# Fitting an antibody to an acidic, helical surface on a DUF1048 protein

The surface this antibody covers is mostly helical and rich in aspartate and glutamate, with hydrophobic side chains among the acids and an acidic loop alongside. It belongs to a DUF1048 domain-containing protein from Actinomycetes, and the sequence shown may be just one domain. The binder is an antibody Fv. Every structure and binding effect here is a computational prediction, with no experimental measurement behind it.

Target: MFVTDMIEQKKHFKRYKARKEQLPKPYRKVMDAVERYFWNFASAKGDSVLRLLDDTLDLMEQAAADSTAIRDIVGDDPVEFAEELMRNYPETLWIDKERERLTKTINGIAGDHDDRGPAAR

Starting design: VH: QVQLQQSGAEVKKPGESLKISCEASGYSFGLNYIGWVRQMPGKGLEWMGIILPIISLIRYSPPFQGQVTITADRSITTAYLEWSSLKASDTAMYYCAREPFPGRIPTADPWGQGTLVTVSS VL: DIQMTQSPDSLAVSLGERATINCESSQTVLSSSSQRNRLAWYQQKPGQPPKLLISWASTRASGVPDRFSGSGSGTSFTLTISSLQAEDVAVYYCQQGKQYPLTFGQGTRLEIK

The predicted pose of the binder on its target:
Amino acid sequence: MFVTDMIEQKKHFKRYKARKEQLPKPYRKVMDAVERYFWNFASAKGDSVLRLLDDTLDLMEQAAADSTAIRDIVGDDPVEFAEELMRNYPETLWIDKERERLTKTINGIAGDHDDRGPAAR
Amino acid sequence: QVQLQQSGAEVKKPGESLKISCEASGYSFGLNYIGWVRQMPGKGLEWMGIILPIISLIRYSPPFQGQVTITADRSITTAYLEWSSLKASDTAMYYCAREPFPGRIPTADPWGQGTLVTVSS
Amino acid sequence: DIQMTQSPDSLAVSLGERATINCESSQTVLSSSSQRNRLAWYQQKPGQPPKLLISWASTRASGVPDRFSGSGSGTSFTLTISSLQAEDVAVYYCQQGKQYPLTFGQGTRLEIK
């Protein structure tokens, strides 16, 4: 990572934090909780997480402007809500990358030893 | 009044491009999914994909991934379905439908009136 | 992908009688966290777009007559029309919302006997 990239990421995160603090309190608390959840799954690529955070903040800002009830934003499954947002940024999902790596490795080994072809899915 | 108005019927030849539209009114366009559904002549409903316009969150059904492009323009509250090169097998009725936020709630309501696409040599 | 299979493919029912349409999913559509089934029913009359009838397996959409009811859980669901009316002639579809792609059943054609 170049020093100029680190400087831009720090400036970006500072702007994000400033925007988040302007949310009405209920929406800001939801954003804080979802952000905390996102960081548990972040990969080494911080710019992908910043895009996810920006887009989620855009969502919260619009919902606040429309006075959308919190339950109507997140639904009845807040974990599913957060993970659905994350799926649009697959590079932020380190566990899925590890699952994919395991799958590809095993399928390669099984394919080398089995002429019946790859497993169906 | 919540409404989805689709563009008119199209008659095209194989290999031509096409972009059909779904204009929304009466609700928060950015915070609701727009889904696309294909119905081939005499056949059932096929879920093609969905977009959440505020953050361009897009999912495709596997048969349609890479075959069509779903986009949205928030400034005119319109979603689009686009083919770069039509096939005769693309002949079908195409519906758009609103799915309330958050996604994966099977409550598509309302539906557009449909756009008949006919592709023949 | 979750496969949705309806039965029967078609049925004929006398006016005023009960119609029953089944929908089976290849995997559970019950959300373990919310304990709600992500299952909808739609009605499509000839020449019209589909219309939402039932959401969350059993919740009637606004304006839907109470002769329409949904039941079931997990992988097995039923749409019931308690007293068939002439205007109920249509094709009926179930759809799961548990995981993408949000697959439909193949449809059930309902006719007057």

Numbering runs sequentially along each chain, without an antibody numbering scheme. Binder residues are labelled heavy-chain or light-chain, and all others are the target's.

At the start, heavy-chain L31, I54 and F101 gather around target L59, while heavy-chain L57 rests against L85 and N88. Light-chain R36 and R38 form salt bridges with D76, and light-chain Y100 hydrogen-bonds to E84. Each trial alters the running best, initially this design, and is compared with it.

## Trial 1: heavy-chain G30L + light-chain S31R

Heavy-chain G30L + light-chain S31R is predicted to boost binding greatly. In CDR-H1, the glycine makes no lasting contact, whereas leucine lies against target Q62. In CDR-L1, the serine only grazes D77, but arginine forms salt bridges with D77 and E80. Added packing and complementary charge are both plausible contributors, and the trial cannot separate them. Both substitutions enter the running best.

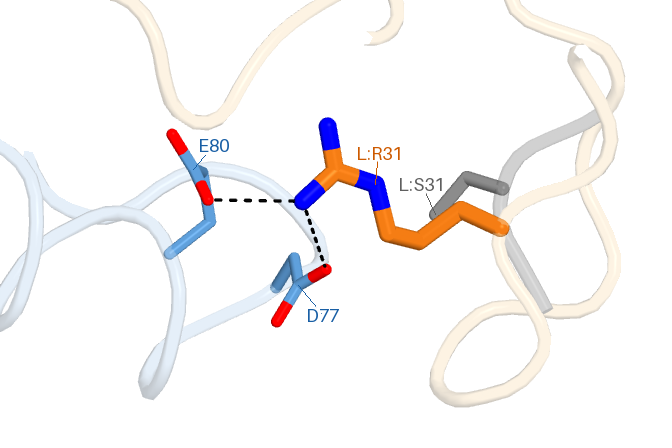
Light-chain S31R near target D77 and E80, with the old side chain gray, the new one orange and target residues blue. Here and below, any dashes link polar atoms that lie close in one sampled model; the text counts only contacts that most of the models share.

## Trial 2: heavy-chain L31M + F101S

With heavy-chain L31M + F101S, the design ranks far lower. The leucine had rested on target Q62 and A63, and the CDR-H3 phenylalanine on L59, F81 and L85. Methionine is more flexible than leucine, and serine is small and polar. The variant cannot be placed reliably on the target, so its contacts are unknown and neither substitution can be singled out. Both are dropped.

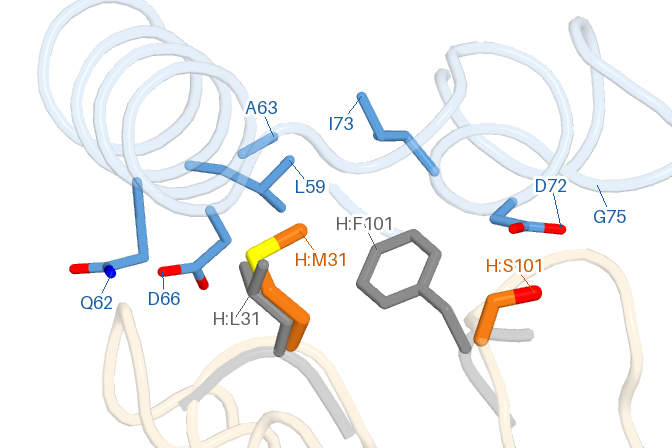
Heavy-chain L31M + F101S, with target L59, Q62, A63 and I73 among the residues drawn.

## Trial 3: heavy-chain G103Y

Heavy-chain G103Y leaves predicted binding essentially unchanged. The CDR-H3 glycine skims target V74, D77 and E80, while tyrosine settles against E84. There seems to be room for a ring, but an extra contact need not bring a gain. Glycine stays.

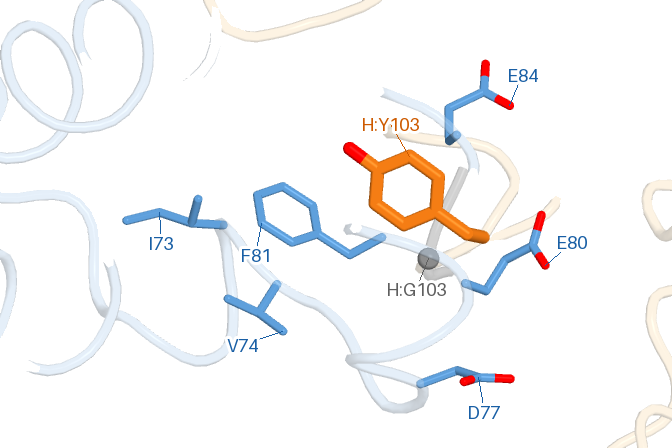
Heavy-chain G103Y beside target V74, D77, E80 and E84.

## Trial 4: heavy-chain L30F + R59K

Heavy-chain L30F + R59K is predicted to bind much worse. Phenylalanine meets target Q62 just as leucine does. In CDR-H2, the arginine had hydrogen-bonded to the E84 backbone and lain against R87 despite their like charges, whereas lysine only brushes R87 and N88. Arginine's flat, hydrogen-bonding tip may matter, though the phenylalanine could also be costly. Neither is kept.

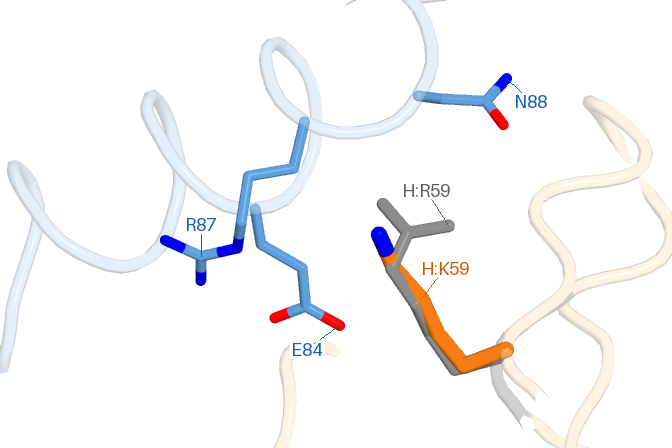
Heavy-chain R59K near target E84, R87 and N88.

## Trial 5: heavy-chain L57R

Predicted binding is sharply reduced by heavy-chain L57R. This CDR-H2 leucine fits against target E84 and N88. Arginine retains only the N88 contact and forms no salt bridge with E84. Heavy-chain I54 also loses D58, and heavy-chain R59 loses its packing with R87, although contacts appear elsewhere. The site seems to favor a compact nonpolar shape, so leucine remains.

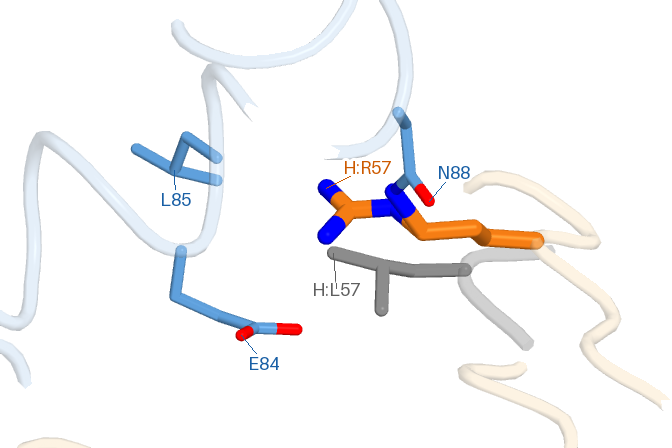
Heavy-chain L57R with target E84, L85 and N88.

## Trial 6: heavy-chain L57S

Heavy-chain L57S ranks lower than the running best. Serine gives up leucine's packing against target E84 and N88 for a hydrogen bond to N88. That bond apparently does not repay the lost nonpolar surface, and the substitution is set aside.

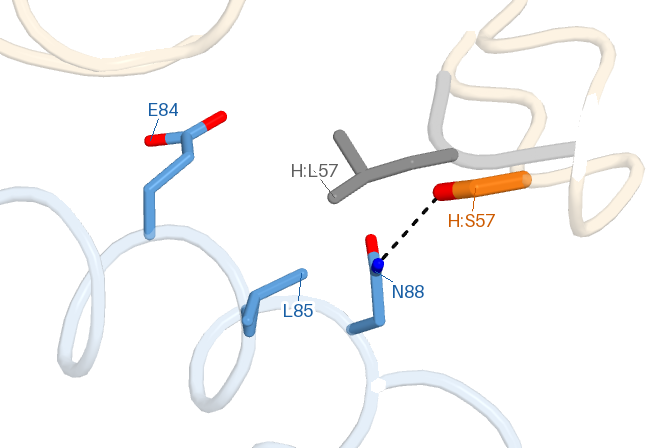
Heavy-chain L57S with target E84, L85 and N88.

## Trial 7: heavy-chain G103I + light-chain R36G

Heavy-chain G103I + light-chain R36G is much less likely to bind, by the model, and has no dependable bound structure. Light-chain glycine removes the side chain that formed a salt bridge with target D76. Isoleucine adds branched bulk where the heavy chain passes close to V74, D77 and E80. Tyrosine was tolerated there, but isoleucine is shaped differently, so either substitution could be responsible. Both are discarded.

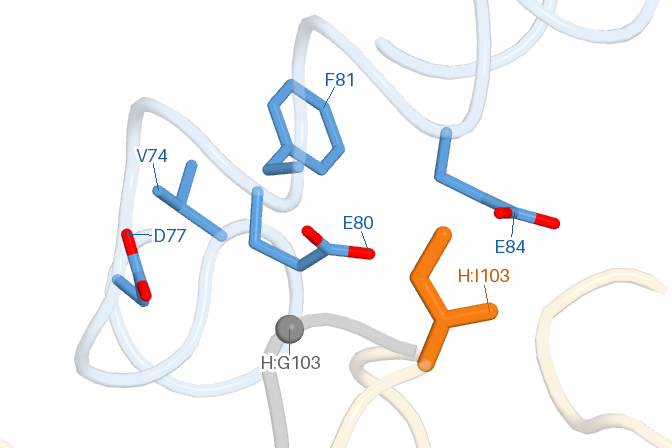
Heavy-chain G103I, laid onto the earlier design's pose, near target V74, D77, E80 and E84.

## Trial 8: light-chain S33D

Light-chain S33D is predicted to diminish binding severely. The CDR-L1 serine hydrogen-bonds to target D77, and with aspartate the model finds no convincing placement for the antibody. A likely reason is that a hydrogen-bond donor has become a negative charge facing another acid. Serine is retained.

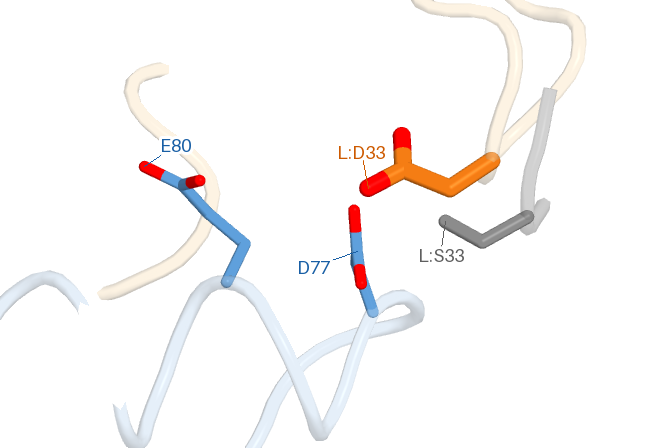
Light-chain S33D near target D77 and E80.

## Trial 9: heavy-chain L57F + light-chain S34A

The pair heavy-chain L57F + light-chain S34A ranks far lower. Phenylalanine keeps leucine's contacts with target E84 and N88, and alanine rests against D77 where serine had grazed D76. Elsewhere, light-chain Y100 loses its packing with E84, and light-chain R31 comes near the like-charged R87. These shifts may contribute, but the contacts do not fully explain so large a drop. Neither substitution goes forward.

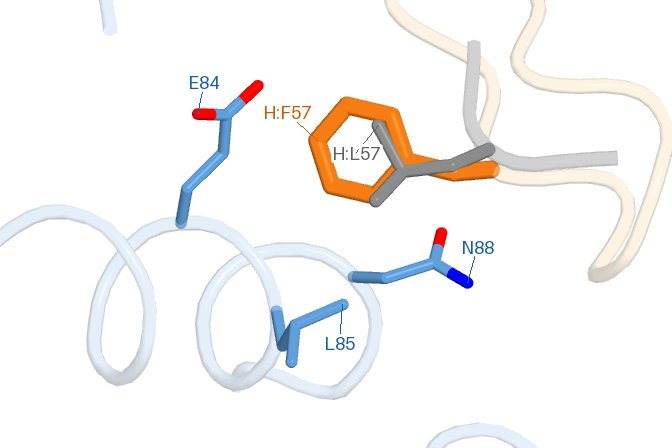
Heavy-chain L57F with target E84, L85 and N88.

## Trial 10: heavy-chain L57H + light-chain R36K

For heavy-chain L57H + light-chain R36K, predicted binding is greatly reduced. Histidine still meets target N88 but trades leucine's packing against E84 for a hydrogen bond. Lysine, although positive like arginine, loses the salt bridge and hardly reaches D76. The poorer packing, the lost bridge or both could account for the result, and the running best is unaltered.

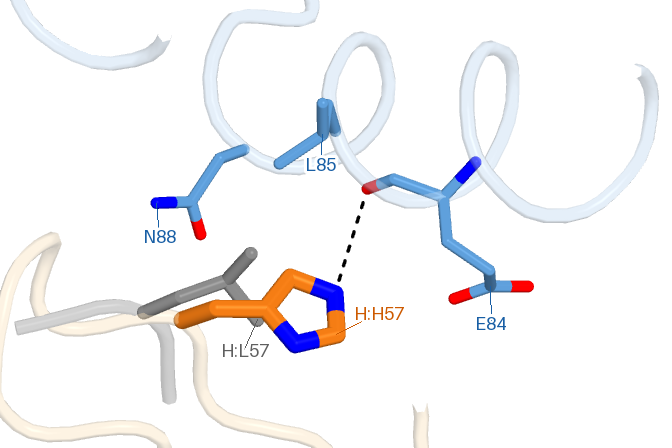
Heavy-chain L57H with target E84, L85 and N88.

## Trial 11: heavy-chain S56N + F101G

Heavy-chain S56N + F101G ranks about level with the running best. Heavy-chain position 56 makes no lasting contact with either side chain. Glycine surrenders the phenylalanine's packing against target L59, F81 and L85, but new polar contacts may compensate: heavy-chain R59 hydrogen-bonds to N88, the heavy-chain G103 backbone hydrogen-bonds to E84, and light-chain R31 forms a salt bridge with E83. The ring is dispensable in this setting, so its removal alone may not explain trial 2. The pair is not adopted.

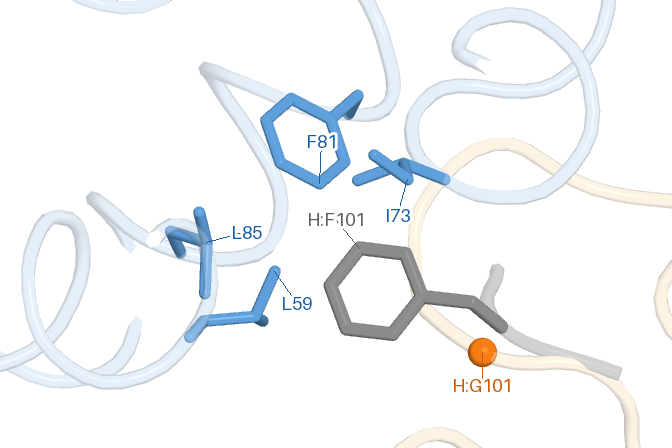
Heavy-chain F101G beside target L59, I73, F81 and L85.

## Trial 12: heavy-chain L57R + light-chain R38I

Heavy-chain L57R + light-chain R38I is predicted to bind far worse. The leucine had lain against target E84 and N88, and the light-chain arginine had formed salt bridges with D76 and D77, which isoleucine cannot do. The variant's placement is too uncertain to read new contacts. Since heavy-chain L57R was very costly alone, the effect of the isoleucine remains unknown. Both are left behind.

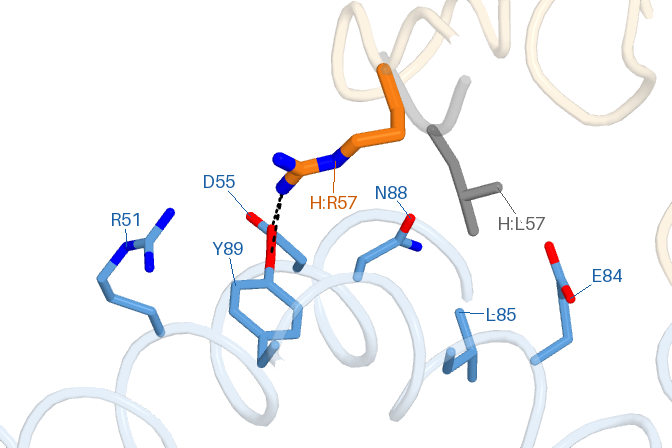
Heavy-chain L57R, with target E84, L85 and N88 among the residues drawn.

## Trial 13: light-chain Y100L

Light-chain Y100L makes the design much less likely to bind, by the model. The CDR-L3 tyrosine both presses against target E84 and hydrogen-bonds to it. Leucine, shorter and lacking a hydroxyl, makes no sustained contact, and heavy-chain Y33 loses its own hydrogen bond to E84. The tyrosines appear to hold this glutamate together, and both stay.

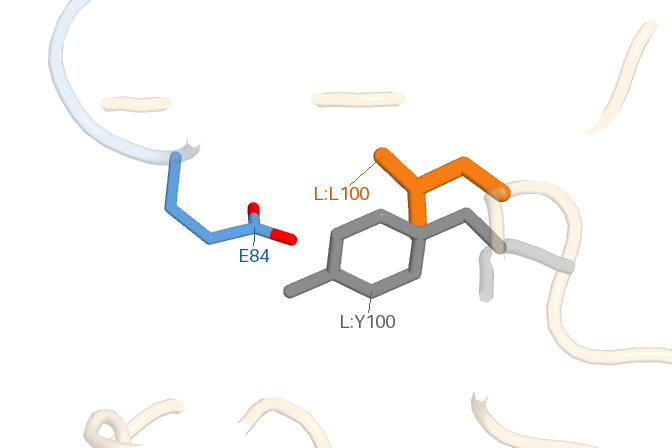
Light-chain Y100L facing target E84.

## Trial 14: light-chain S34L

With light-chain S34L, predicted binding is about the same. Leucine lies against target D76, which serine only brushes, while heavy-chain R59 loses its packing with R87. Nonpolar contact with a charged loop residue may simply be worth little. The running best keeps serine.

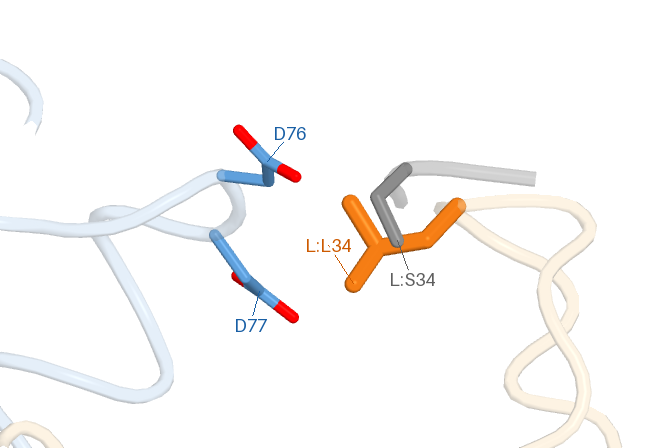
Light-chain S34L near target D76 and D77.

## Trial 15: heavy-chain L31S

Heavy-chain L31S is predicted to diminish binding substantially. Leucine nestles against target Q62 and A63, whereas serine makes only glancing contact with L59, Q62 and D66. Heavy-chain P102 gains a contact with I73, evidently too little to compensate. This lone substitution suggests that the site needs leucine's nonpolar bulk, and leucine is kept.

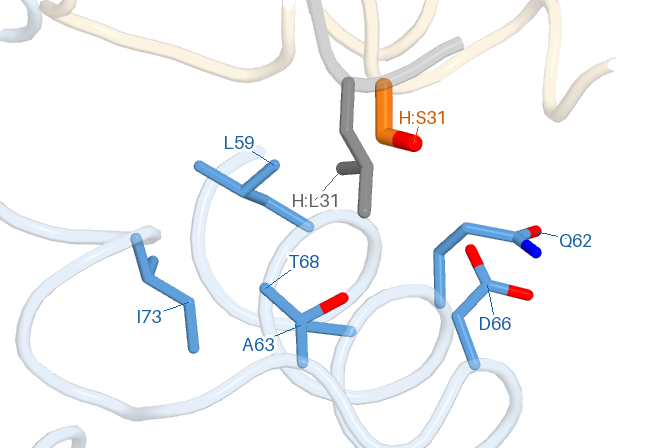
Heavy-chain L31S near target L59, Q62, A63 and D66.

## Trial 16: heavy-chain I105R

Heavy-chain I105R ranks higher. The CDR-H3 isoleucine has no lasting target contact, and arginine only just reaches E84, without a salt bridge. Elsewhere, heavy-chain L31 gains packing with T68 and heavy-chain P102 with E80. The benefit may come from attraction to the acidic surface or from a small resettling of the loops. The substitution joins the running best.

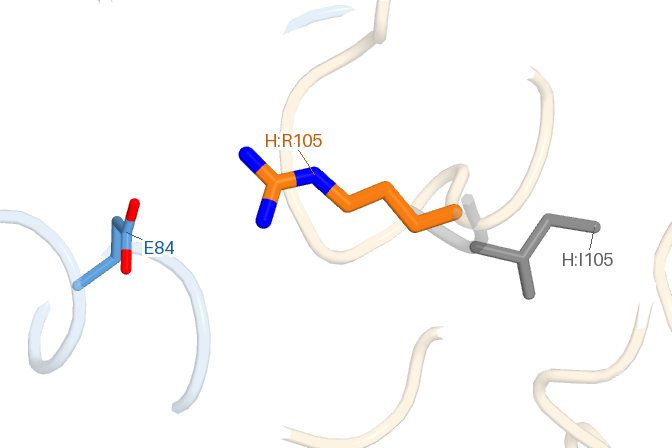
Heavy-chain I105R near target E84.

## The final design

The best design overall carries heavy-chain G30L + I105R and light-chain S31R. It is predicted to bind far better than the starting design, and its interface is modelled with confidence.

Final design: VH: QVQLQQSGAEVKKPGESLKISCEASGYSFLLNYIGWVRQMPGKGLEWMGIILPIISLIRYSPPFQGQVTITADRSITTAYLEWSSLKASDTAMYYCAREPFPGRRPTADPWGQGTLVTVSS VL: DIQMTQSPDSLAVSLGERATINCESSQTVLRSSSQRNRLAWYQQKPGQPPKLLISWASTRASGVPDRFSGSGSGTSFTLTISSLQAEDVAVYYCQQGKQYPLTFGQGTRLEIK

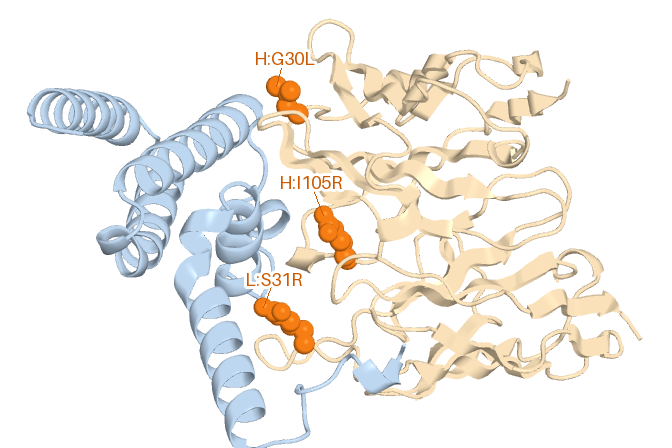
The final complex, with the target pale blue, the binder pale orange and the side chains that differ from the start as orange spheres.

## What this target wants

The predictions favor leucines against the helices. Heavy-chain L31 covers target L59, Q62, A63 and T68, and heavy-chain L57 covers E84, L85 and N88. Heavy-chain L30 adds contact with Q62, though its benefit was seen only together with light-chain R31.

Around the acids, they favor arginines and hydroxyl donors. In the final model, light-chain R31, R36 and R38 pair with D77, D76 and E80 respectively, and heavy-chain R104 pairs with D72. Light-chain S33 hydrogen-bonds to D77. Light-chain Y100 and heavy-chain Y33 hold E84, with heavy-chain R105 nearby.

The predictions argue against an acid facing D77, serine at heavy-chain position 31, leucine in place of light-chain Y100, and small polar or positively charged replacements for heavy-chain L57. Aromatic rings at that last position and arginine-to-lysine swaps also fared poorly, but only in pairs. Extra bulk at heavy-chain position 103 or light-chain position 34 brought no predicted gain, and heavy-chain F101 may matter less than its hydrophobic contacts suggest.